# Reading a nanobody interface on a RING-type domain protein

A phenylalanine on an acidic helix is the landmark of this site: in the starting complex, all three complementarity-determining regions (CDRs) of the nanobody reach it. The target is a RING-type domain-containing protein from Bacteroidota, possibly a single domain of it. All structures and binding outcomes here come from computation, and none has been measured.

Target sequence: MSQKFVECGQHGKQEMALICTHLAHSVSGDTPLGFHEHDEGDMGRPDAWCDQCNMVLDKAETEDELDEWFTSCDHKIVCVNCWDEVKIQNINTSDE

Starting nanobody: QVQLQESGGGLVQAGGSLRLSCAVSGSTLAIRTVDWYRQAPGKQRELVASLFSEGYANYADSVKGRFTITRDNAKNTVYLQMNSLKPEDTAVYYCHAERFTKDGYVYYPDYWGQGTQVTVSS

Structure prediction before any mutation:
């Protein structure tokens, strides 16, 4: 079923994944934004979002609030290799 | 729940055009994708086109350059414009949608329409 692909400038033709707009615009070397992913076990690269988006999601209690959250994330398409890179760049560490 | 209703199928001569519609209804929706699949007799159902929430469109190689998927947000309707139709495009076309949920499911919940027949005569 998963026949959806994107042509990535750095990685070629790859399967696609969705990340929130904040993660999509994150830059290596900047303060990590956090990385939360849809909790489905070993399903590869699920939808992912930053700490800021996760705080809003945590407060969503109704389907209307969930819909507003999903819209506000403004998810962007990336390839699965870019997804991996963004994860590495943005994993929160609770040090110090 | 999400409900999907297709329309616009029919009989058309090769080289012709059709526009399929998929009306999406439901009062609260975190829709990740709306897709078109097709299934010809004796064949597996295959993905034809996908439209993601942020507007990115993805197409099967067999239809690239001929088919275009678009959305009218005001009408909550997704369209499949099919140009330069060939007999091999003959199939039942199904609208499909996936939604996001807060709960950690193994897969995204998905929904299917009833299908609309497209027949391309040579």
């Amino acid at each position: 079923m998963s026949q959806k692909f994107v042509e990535c400038g750095q990685h070629g033709k790859q399967e696609m994944a969705l990340i929130c707009t904040h993660l999509a615009h994150s830059v290596s070397g900047d303060t990590p934004l956090g990385f939360h992913e849809h909790d489905e076990g070993d399903m590869g690269r699920p939808d992912a979002w930053c700490d800021q988006c996760n705080m809003v999601l945590d407060k969503a209690e109704t389907e209307d609030e969930l819909d507003e959250w999903f819209t506000s994330c403004d998810h962007k398409i990336v390839c699965v290799n870019c997804w991996d890179e963004v994860k590495i760049q943005n994993i929160n560490t609770s040090d110090e | 729940q999400v409900q999907l209703q297709e329309s616009g199928g029919g009989l058309v001569q090769a080289g012709g055009s059709l526009r399929l519609s998929c009306a999406v209804s439901g009062s609260t929706l975190a829709i990740r994708t709306v897709d078109w699949y097709r299934q010809a007799p004796g064949k597996q159902r295959e993905l034809v086109a996908s439209l993601f929430s942020e507007g990115y469109a993805n197409y099967a190689d067999s239809v690239k350059g001929r088919f275009t998927i678009t959305r009218d947000n005001a009408k909550n309707t997704v369209y499949l414009q099919m140009n330069s139709l060939k007999p091999e495009d003959t199939a039942v076309y199904y609208c499909h949608a996936e939604r996001f949920t807060k709960d950690g499911y193994v897969y995204y919940p998905d929904y299917w329409g009833q299908g609309t027949q497209v027949t391309v005569s040579s």

Numbering runs sequentially along each chain, without an antibody scheme. At the outset, binder Ala30, Arg32, Ser53 and Phe100 surround the landmark, target Phe70. CDR2 also covers target strand residues Lys4, Met16, Leu18 and Ile77, while CDR3 reaches target His38, Asp47 and Trp49. Each variant is built on, and compared with, the incumbent, the best design so far.

## 1. p.Leu29Gly

In CDR1, p.Leu29Gly is a predicted gain for binding. The leucine only grazes target Asp67, whereas the glycine forms a backbone hydrogen bond to it. Binder Ala30 also settles against Asp67, and binder Arg99 gains a salt bridge there. Losing the side chain may let the loop approach the helix more closely. Gly29 is carried forward.

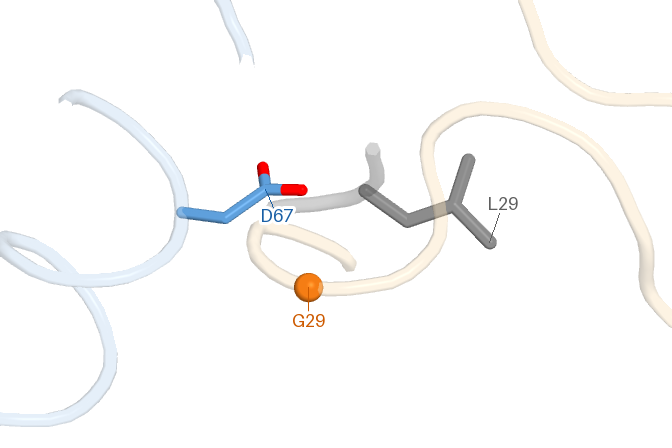
Binder p.Leu29Gly beside target Asp67, with the old side chain gray, the new one orange and target residues blue. Only one of the repeated predictions is pictured each time, with dashes for its possible hydrogen bonds; the discussion ignores those that don't recur across predictions.

## 2. p.Ser27Ala

For p.Ser27Ala in CDR1, predicted binding is about steady. The serine hydrogen-bonds to target Glu63, while alanine, lacking the hydroxyl, hardly reaches it. That bond seems dispensable in this background. The incumbent stays.

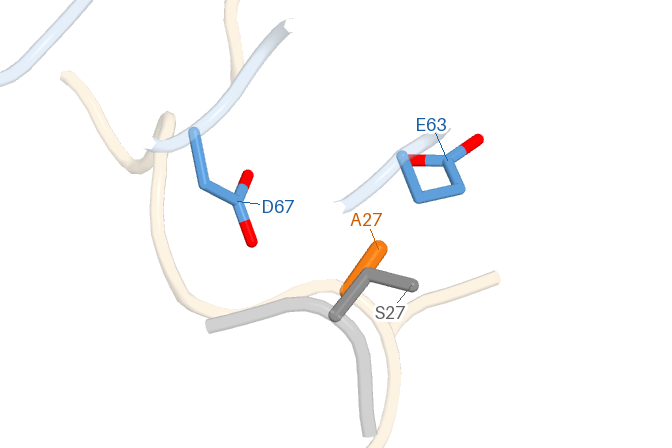
Binder p.Ser27Ala with target Glu63 and Asp67.

## 3. p.Phe100Tyr

With p.Phe100Tyr in CDR3, modelled affinity shows no real departure from the incumbent. Phenylalanine lies against target His38, Trp49, Leu66, Trp69 and Phe70. Tyrosine keeps Trp69 and Phe70 but trades the others for His75 and a hydrogen bond to Asp47. The polar gain may offset the lost packing, and Phe100 stays.

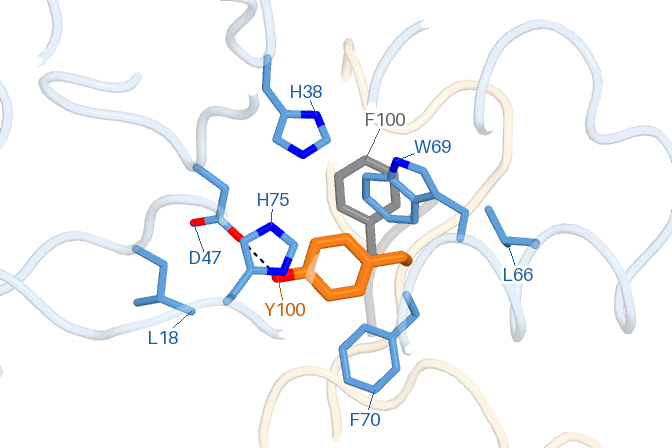
Binder p.Phe100Tyr among target His38, Asp47, Leu66, Trp69, Phe70 and His75.

## 4. p.Ala30Met

The CDR1 replacement p.Ala30Met is predicted to be binding-neutral. Methionine preserves alanine's contacts with target Asp67 and Phe70 and extends to Leu66. However, binder Ser27 and Gly29 lose their hydrogen bonds to the helix, perhaps cancelling the benefit. Ala30 stays.

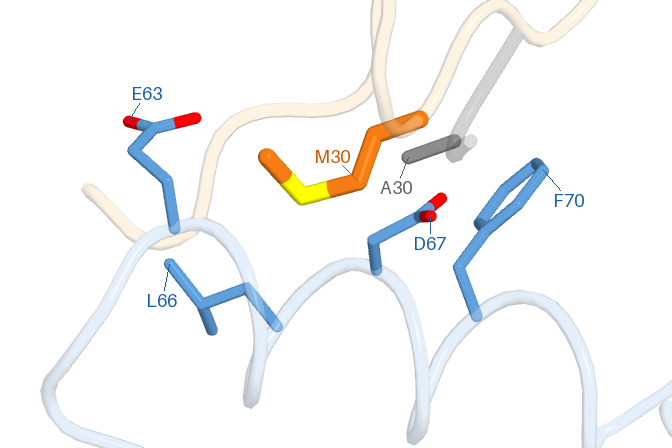
Binder p.Ala30Met with target Glu63, Leu66, Asp67 and Phe70.

## 5. p.Tyr107Leu

For p.Tyr107Leu in CDR3, computed binding is essentially unchanged. Tyrosine just brushes target Met43, whereas leucine rests against His38 and Asp39. A hydrocarbon side chain probably earns little on this polar loop, and the Gly29 bond to target Asp67 is lost. Tyr107 stays.

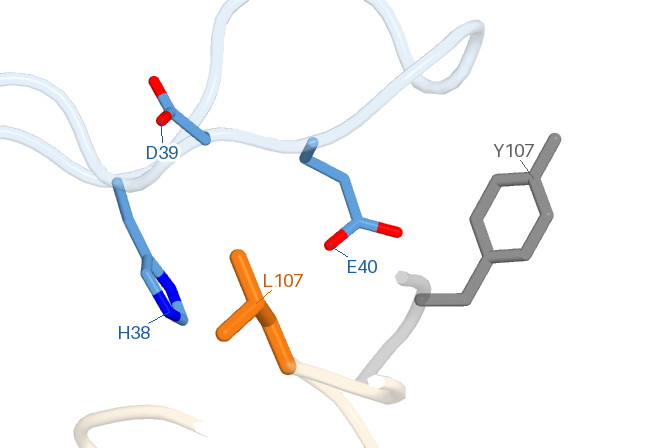
Binder p.Tyr107Leu near target His38, Asp39 and Glu40, with the old binder laid onto the new pose.

## 6. p.Asn58Tyr

With p.Asn58Tyr in CDR2, predicted affinity improves on the incumbent. Asparagine hydrogen-bonds to the backbone of target Phe5; tyrosine instead lays its ring against Lys4 and Phe5. Binder Ser50 also gains a hydrogen bond to Lys4. Covering the strand with a broad ring plausibly outweighs the loss of CDR1 backbone bonds to target Asp67. Tyr58 is carried forward.

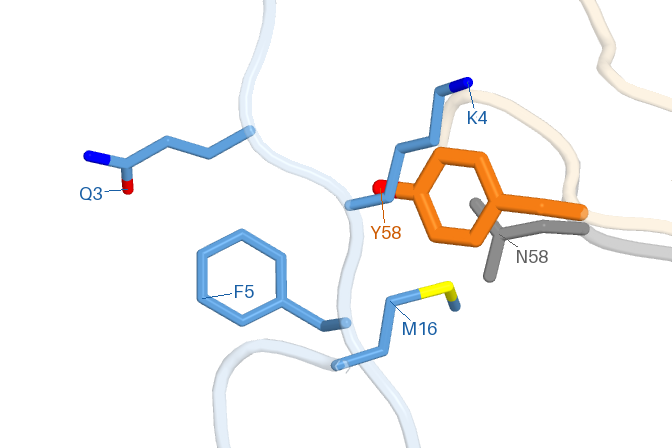
Binder p.Asn58Tyr with target Gln3, Lys4, Phe5 and Met16.

## 7. p.Ala30Gly

In CDR1, p.Ala30Gly is a predicted loss for binding. Alanine sits against target Asp67 and Phe70, while glycine offers only a backbone hydrogen bond to Asp67. Since methionine was tolerated earlier, this position seems to benefit from having a side chain, whether for packing or to limit loop flexibility. Ala30 stays.

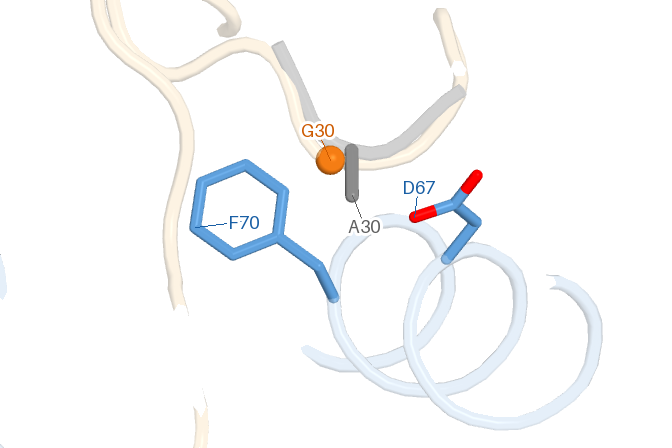
Binder p.Ala30Gly with target Asp67 and Phe70.

## 8. p.Arg99Asp, p.Phe100Val and p.Tyr108Ile

For these CDR3 replacements together, predicted binding is far lower. The variant cannot be placed reliably on the target, so only the old contacts can be read. Arg99 forms salt bridges with target Glu63 and Asp67, Phe100 meets Leu57, Leu66, Trp69 and Phe70, and Tyr108 hydrogen-bonds to Asp47. Charge repulsion and lost packing are both plausible, but no single replacement can be blamed. None is kept.

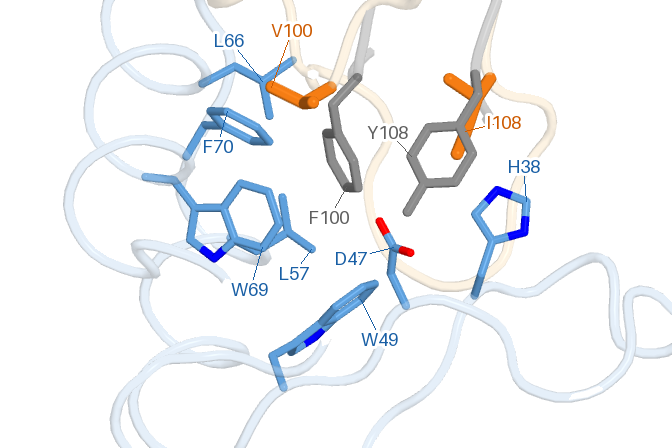
Binder p.Phe100Val and p.Tyr108Ile near target His38, Asp47, Leu66, Trp69 and Phe70, with the variant laid onto the earlier design's pose.

## 9. p.Ser53Tyr

With p.Ser53Tyr in CDR2, modelled affinity declines from the incumbent. Serine touches target Phe70, and tyrosine adds Thr71. Elsewhere, binder Arg32 leaves target Leu18 and binder Val106 loses its backbone bond to His38, though other contacts form. The ring may shift the fit, but the contacts give no clear explanation. Ser53 stays.

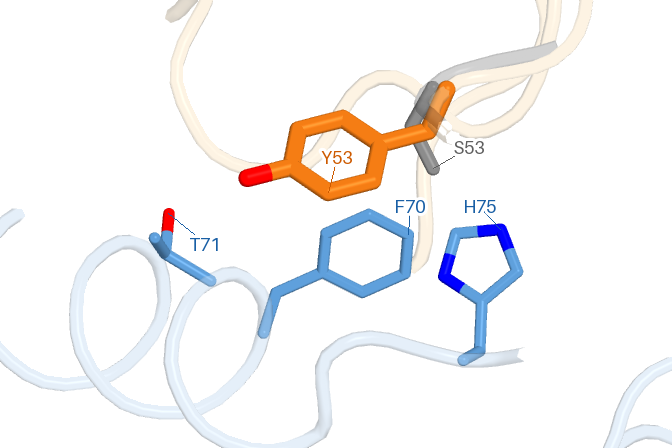
Binder p.Ser53Tyr with target Phe70, Thr71 and His75.

## 10. p.Gly29Leu, p.Arg99Lys and p.Phe100Leu

This combination across CDR1 and CDR3 is a predicted gain for binding. Gly29 had drifted to the edge of target Asp67, and the restored leucine now lies along Glu63, Asp64 and Asp67. Lys99 keeps the salt bridge to Glu63 but not to Asp67. Leu100 still meets Leu66, Trp69 and Phe70, releasing Leu57, so this hydrophobic patch does not appear to require a ring.

The credit cannot be divided. Still, Leu29 makes contacts that it lacked at the start, which suggests that its value depends on its neighbours. All three replacements are carried forward.

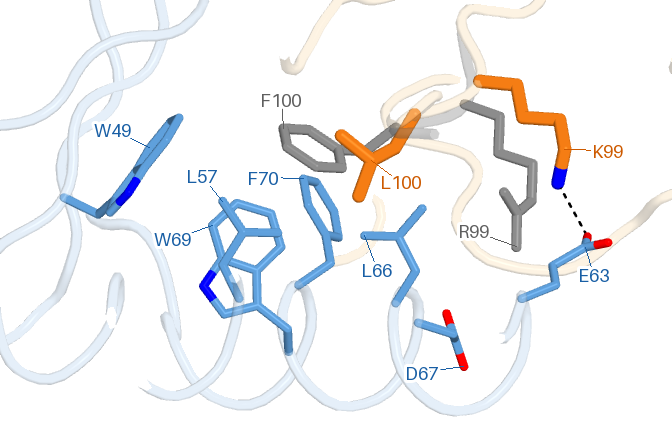
Binder p.Phe100Leu and p.Arg99Lys with target Glu63, Leu66, Asp67, Trp69 and Phe70.

## 11. p.Lys99Gln, p.Val106Pro and p.Asp110His

For this CDR3 set, predicted binding holds about level. Gln99 gives up the salt bridge to target Glu63. Pro106 exchanges valine's packing against His38, Trp49 and Leu57 for a backbone hydrogen bond to His38. Neither residue at position 110 makes lasting contact with the target. The level result despite these losses is unexplained and could hide opposing effects. The incumbent stays.

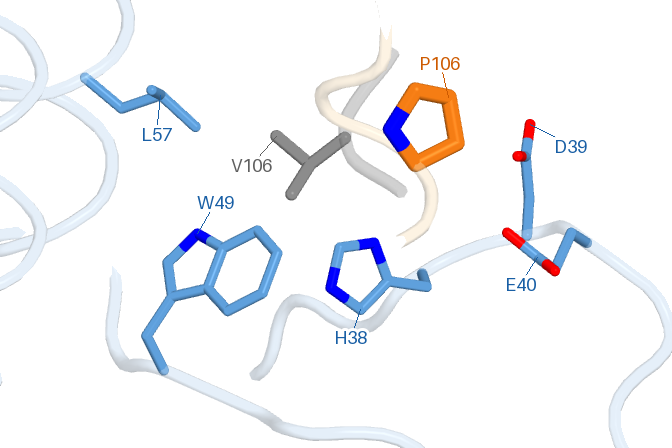
Binder p.Val106Pro with target His38, Asp39, Trp49 and Leu57.

## 12. p.Tyr58Phe, p.Glu98Lys and p.Tyr108Glu

With these replacements in CDR2 and CDR3, computed affinity falls below the incumbent's. Phe58 retains packing against target Lys4, Phe5 and Met16 and adds Gln3, but lacks the hydrogen bond to the Phe5 backbone that Tyr58 now makes. Position 98 remains peripheral. Glu108 abandons tyrosine's contacts with target His38, Asp47 and Phe70. An acid near Asp47 is a reasonable suspect, though it is not tested alone. None is kept.

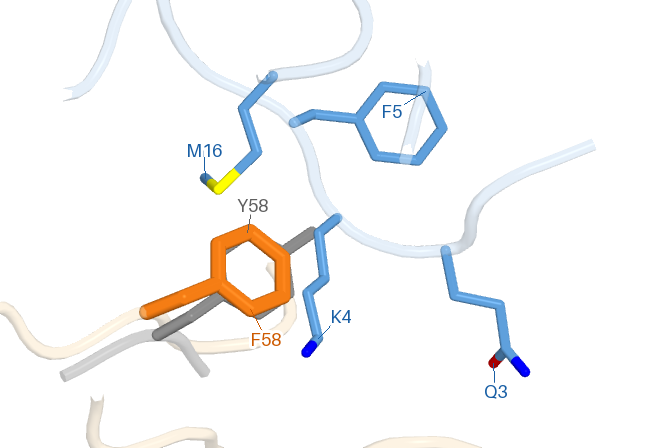
Binder p.Tyr58Phe with target Gln3, Lys4, Phe5 and Met16.

## 13. p.Glu54Asn

In CDR2, p.Glu54Asn is a predicted loss for binding. Glutamate rests against target Asp74 and His75 and hydrogen-bonds to both the side chain and backbone of His75. The shorter asparagine keeps only the backbone bond, and binder Tyr56 loses its own bond to that backbone. Glutamate's reach and charge probably suit the histidine better. Glu54 stays.

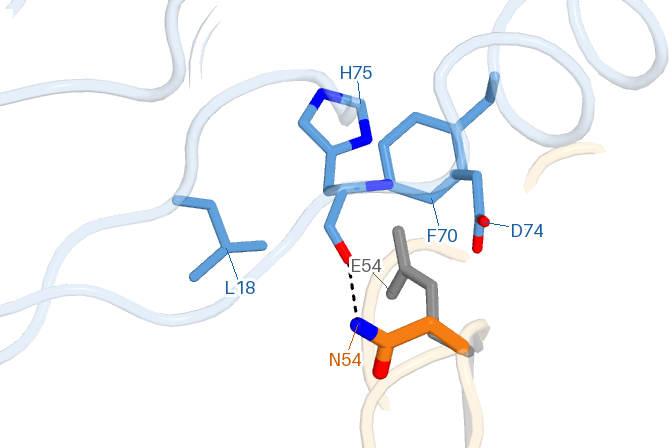
Binder p.Glu54Asn with target Leu18, Phe70, Asp74 and His75.

## 14. p.Val106Gln

For p.Val106Gln in CDR3, predicted binding is lower. Valine nestles against target His38, Trp49 and Leu57, whereas glutamine makes only a backbone hydrogen bond to His38. Proline showed the same exchange without a net penalty, albeit alongside other replacements. Lost packing may therefore be only part of the reason, with glutamine's polarity or flexibility also counting. Val106 stays.

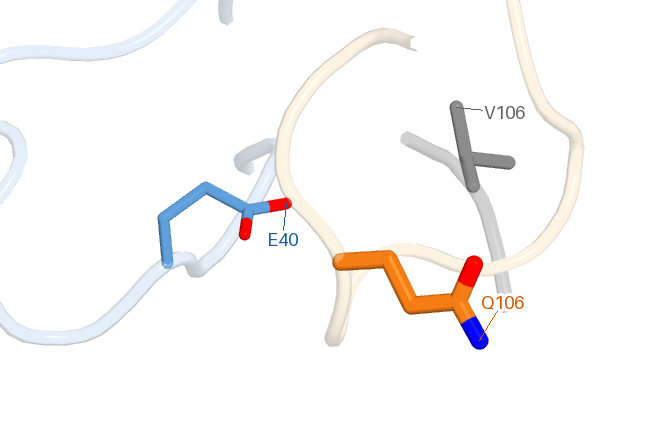
Binder p.Val106Gln near target Glu40, with the old binder laid onto the new pose.

## 15. p.Ser27Leu

With p.Ser27Leu in CDR1, modelled affinity drops far below the incumbent's. Leucine loses the hydrogen bond to target Glu63 and scarcely meets that residue. Contacts also lapse between binder Ala30 and target Asp67, and between binder Val106 and target His38. Alanine gave up the same bond harmlessly in an earlier background, so leucine's bulk or the changed surroundings may explain the difference. Ser27 stays.

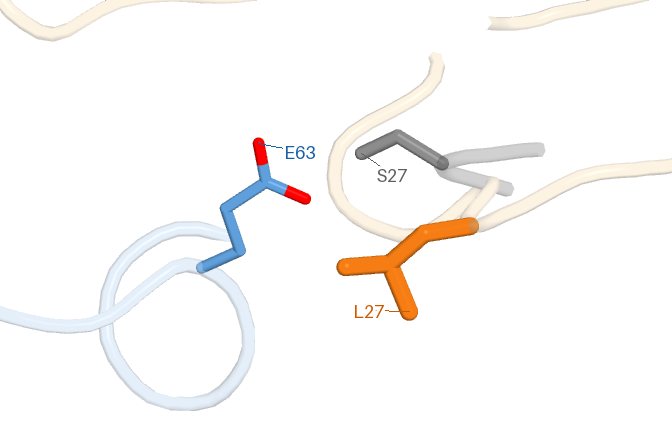
Binder p.Ser27Leu with target Glu63.

## 16. p.Tyr56Glu, p.His96Phe and p.Lys102Tyr

This combination across CDR2 and CDR3 is a large predicted loss, and the modelling yields no trustworthy arrangement of the complex. In the incumbent, Tyr56 bonds to the backbone of target His75 and covers Ile77. Lys102 bonds to the backbones of Leu57 and Ala60, a job suited to its long, amine-tipped chain. His96 has no persistent target contact but could support the loop. The cause remains unresolved, and none is kept.

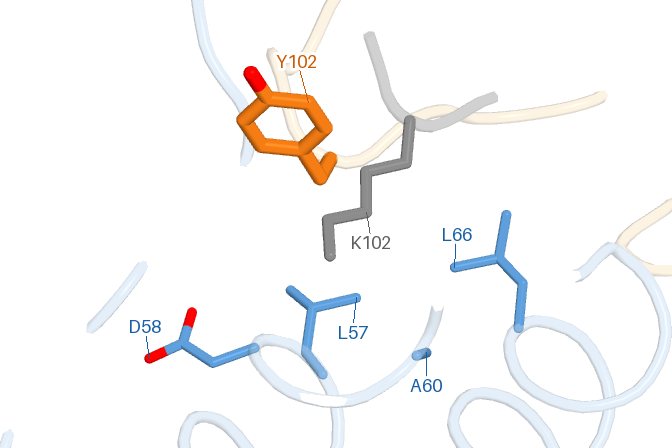
Binder p.Lys102Tyr near target Leu57, Asp58, Ala60 and Leu66, with the variant laid onto the earlier design's pose.

## 17. p.Ser27Ala, p.Tyr56Phe and p.Tyr105Gln

For this set, which spans all three CDRs, predicted binding is much lower. Ala27 loses the bond to target Glu63, and binder Leu29 withdraws from Glu63 and Asp64. Phe56 covers Met16 and Ile77 but cannot make tyrosine's bond to the His75 backbone. Gln105 loses only a faint contact with Asp39. The two missing hydrogen bonds may matter jointly, but their effects are not separated. The incumbent stays.

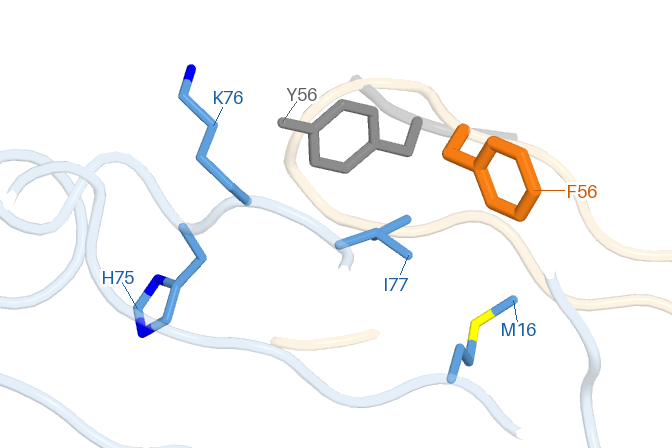
Binder p.Tyr56Phe with target Met16, His75, Lys76 and Ile77.

## 18. p.Lys99Asn

With p.Lys99Asn in CDR3, predicted affinity declines sharply. The salt bridge to target Glu63 disappears, and asparagine finds no lasting partner. Binder Ser27 also loses Glu63, while Leu29 leaves Asp64 and Asp67. The Gln99 variant suffered these same losses yet held level, so charge alone is an incomplete explanation: glutamine's length or its accompanying replacements may have compensated. Lys99 stays.

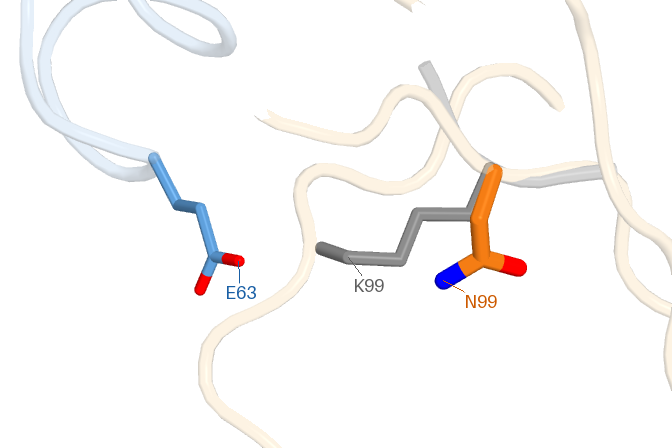
Binder p.Lys99Asn with target Glu63.

## What this target wants from a binder

The best design overall is variant 10. It differs from the start by p.Asn58Tyr, p.Arg99Lys and p.Phe100Leu, with Leu29 restored. It is predicted to bind far better than the start, although its modelled interface is only moderately confident.

Final nanobody: QVQLQESGGGLVQAGGSLRLSCAVSGSTLAIRTVDWYRQAPGKQRELVASLFSEGYAYYADSVKGRFTITRDNAKNTVYLQMNSLKPEDTAVYYCHAEKLTKDGYVYYPDYWGQGTQVTVSS

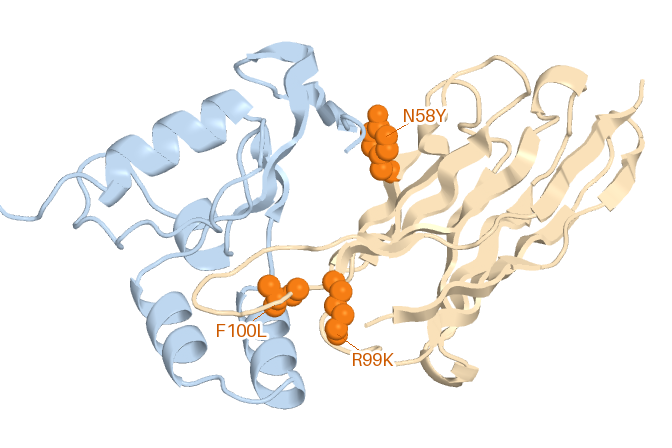
The whole final complex, with the target pale blue, the binder pale orange and side chains that differ from the start as orange spheres.

On the target helix, the predictions favor a substantial hydrophobic side chain at binder position 100, against Leu66, Trp69 and Phe70. Along the helix's acidic stretch, they favor a basic residue at 99 and a small serine at 27, both facing target Glu63, with Leu29 and Ala30 against Asp67.

On the target's strands and the adjoining loop, they favor binder Tyr58 over Lys4, Phe5 and Met16, with binder Glu54 and Tyr56 hydrogen-bonding to His75. The best design also retains Val106 against target Trp49, Tyr108 at Asp47, and Lys102 at the Leu57 and Ala60 backbones. The evidence for Tyr56, Tyr108 and Lys102 comes only from combined replacements.

The predictions argue against leucine at binder position 27, glycine at 30, tyrosine at 53, asparagine at 54 or 99, and glutamine at 106. More tentatively, they discourage acids at 99 and 108, where the binder faces the target's own acidic residues.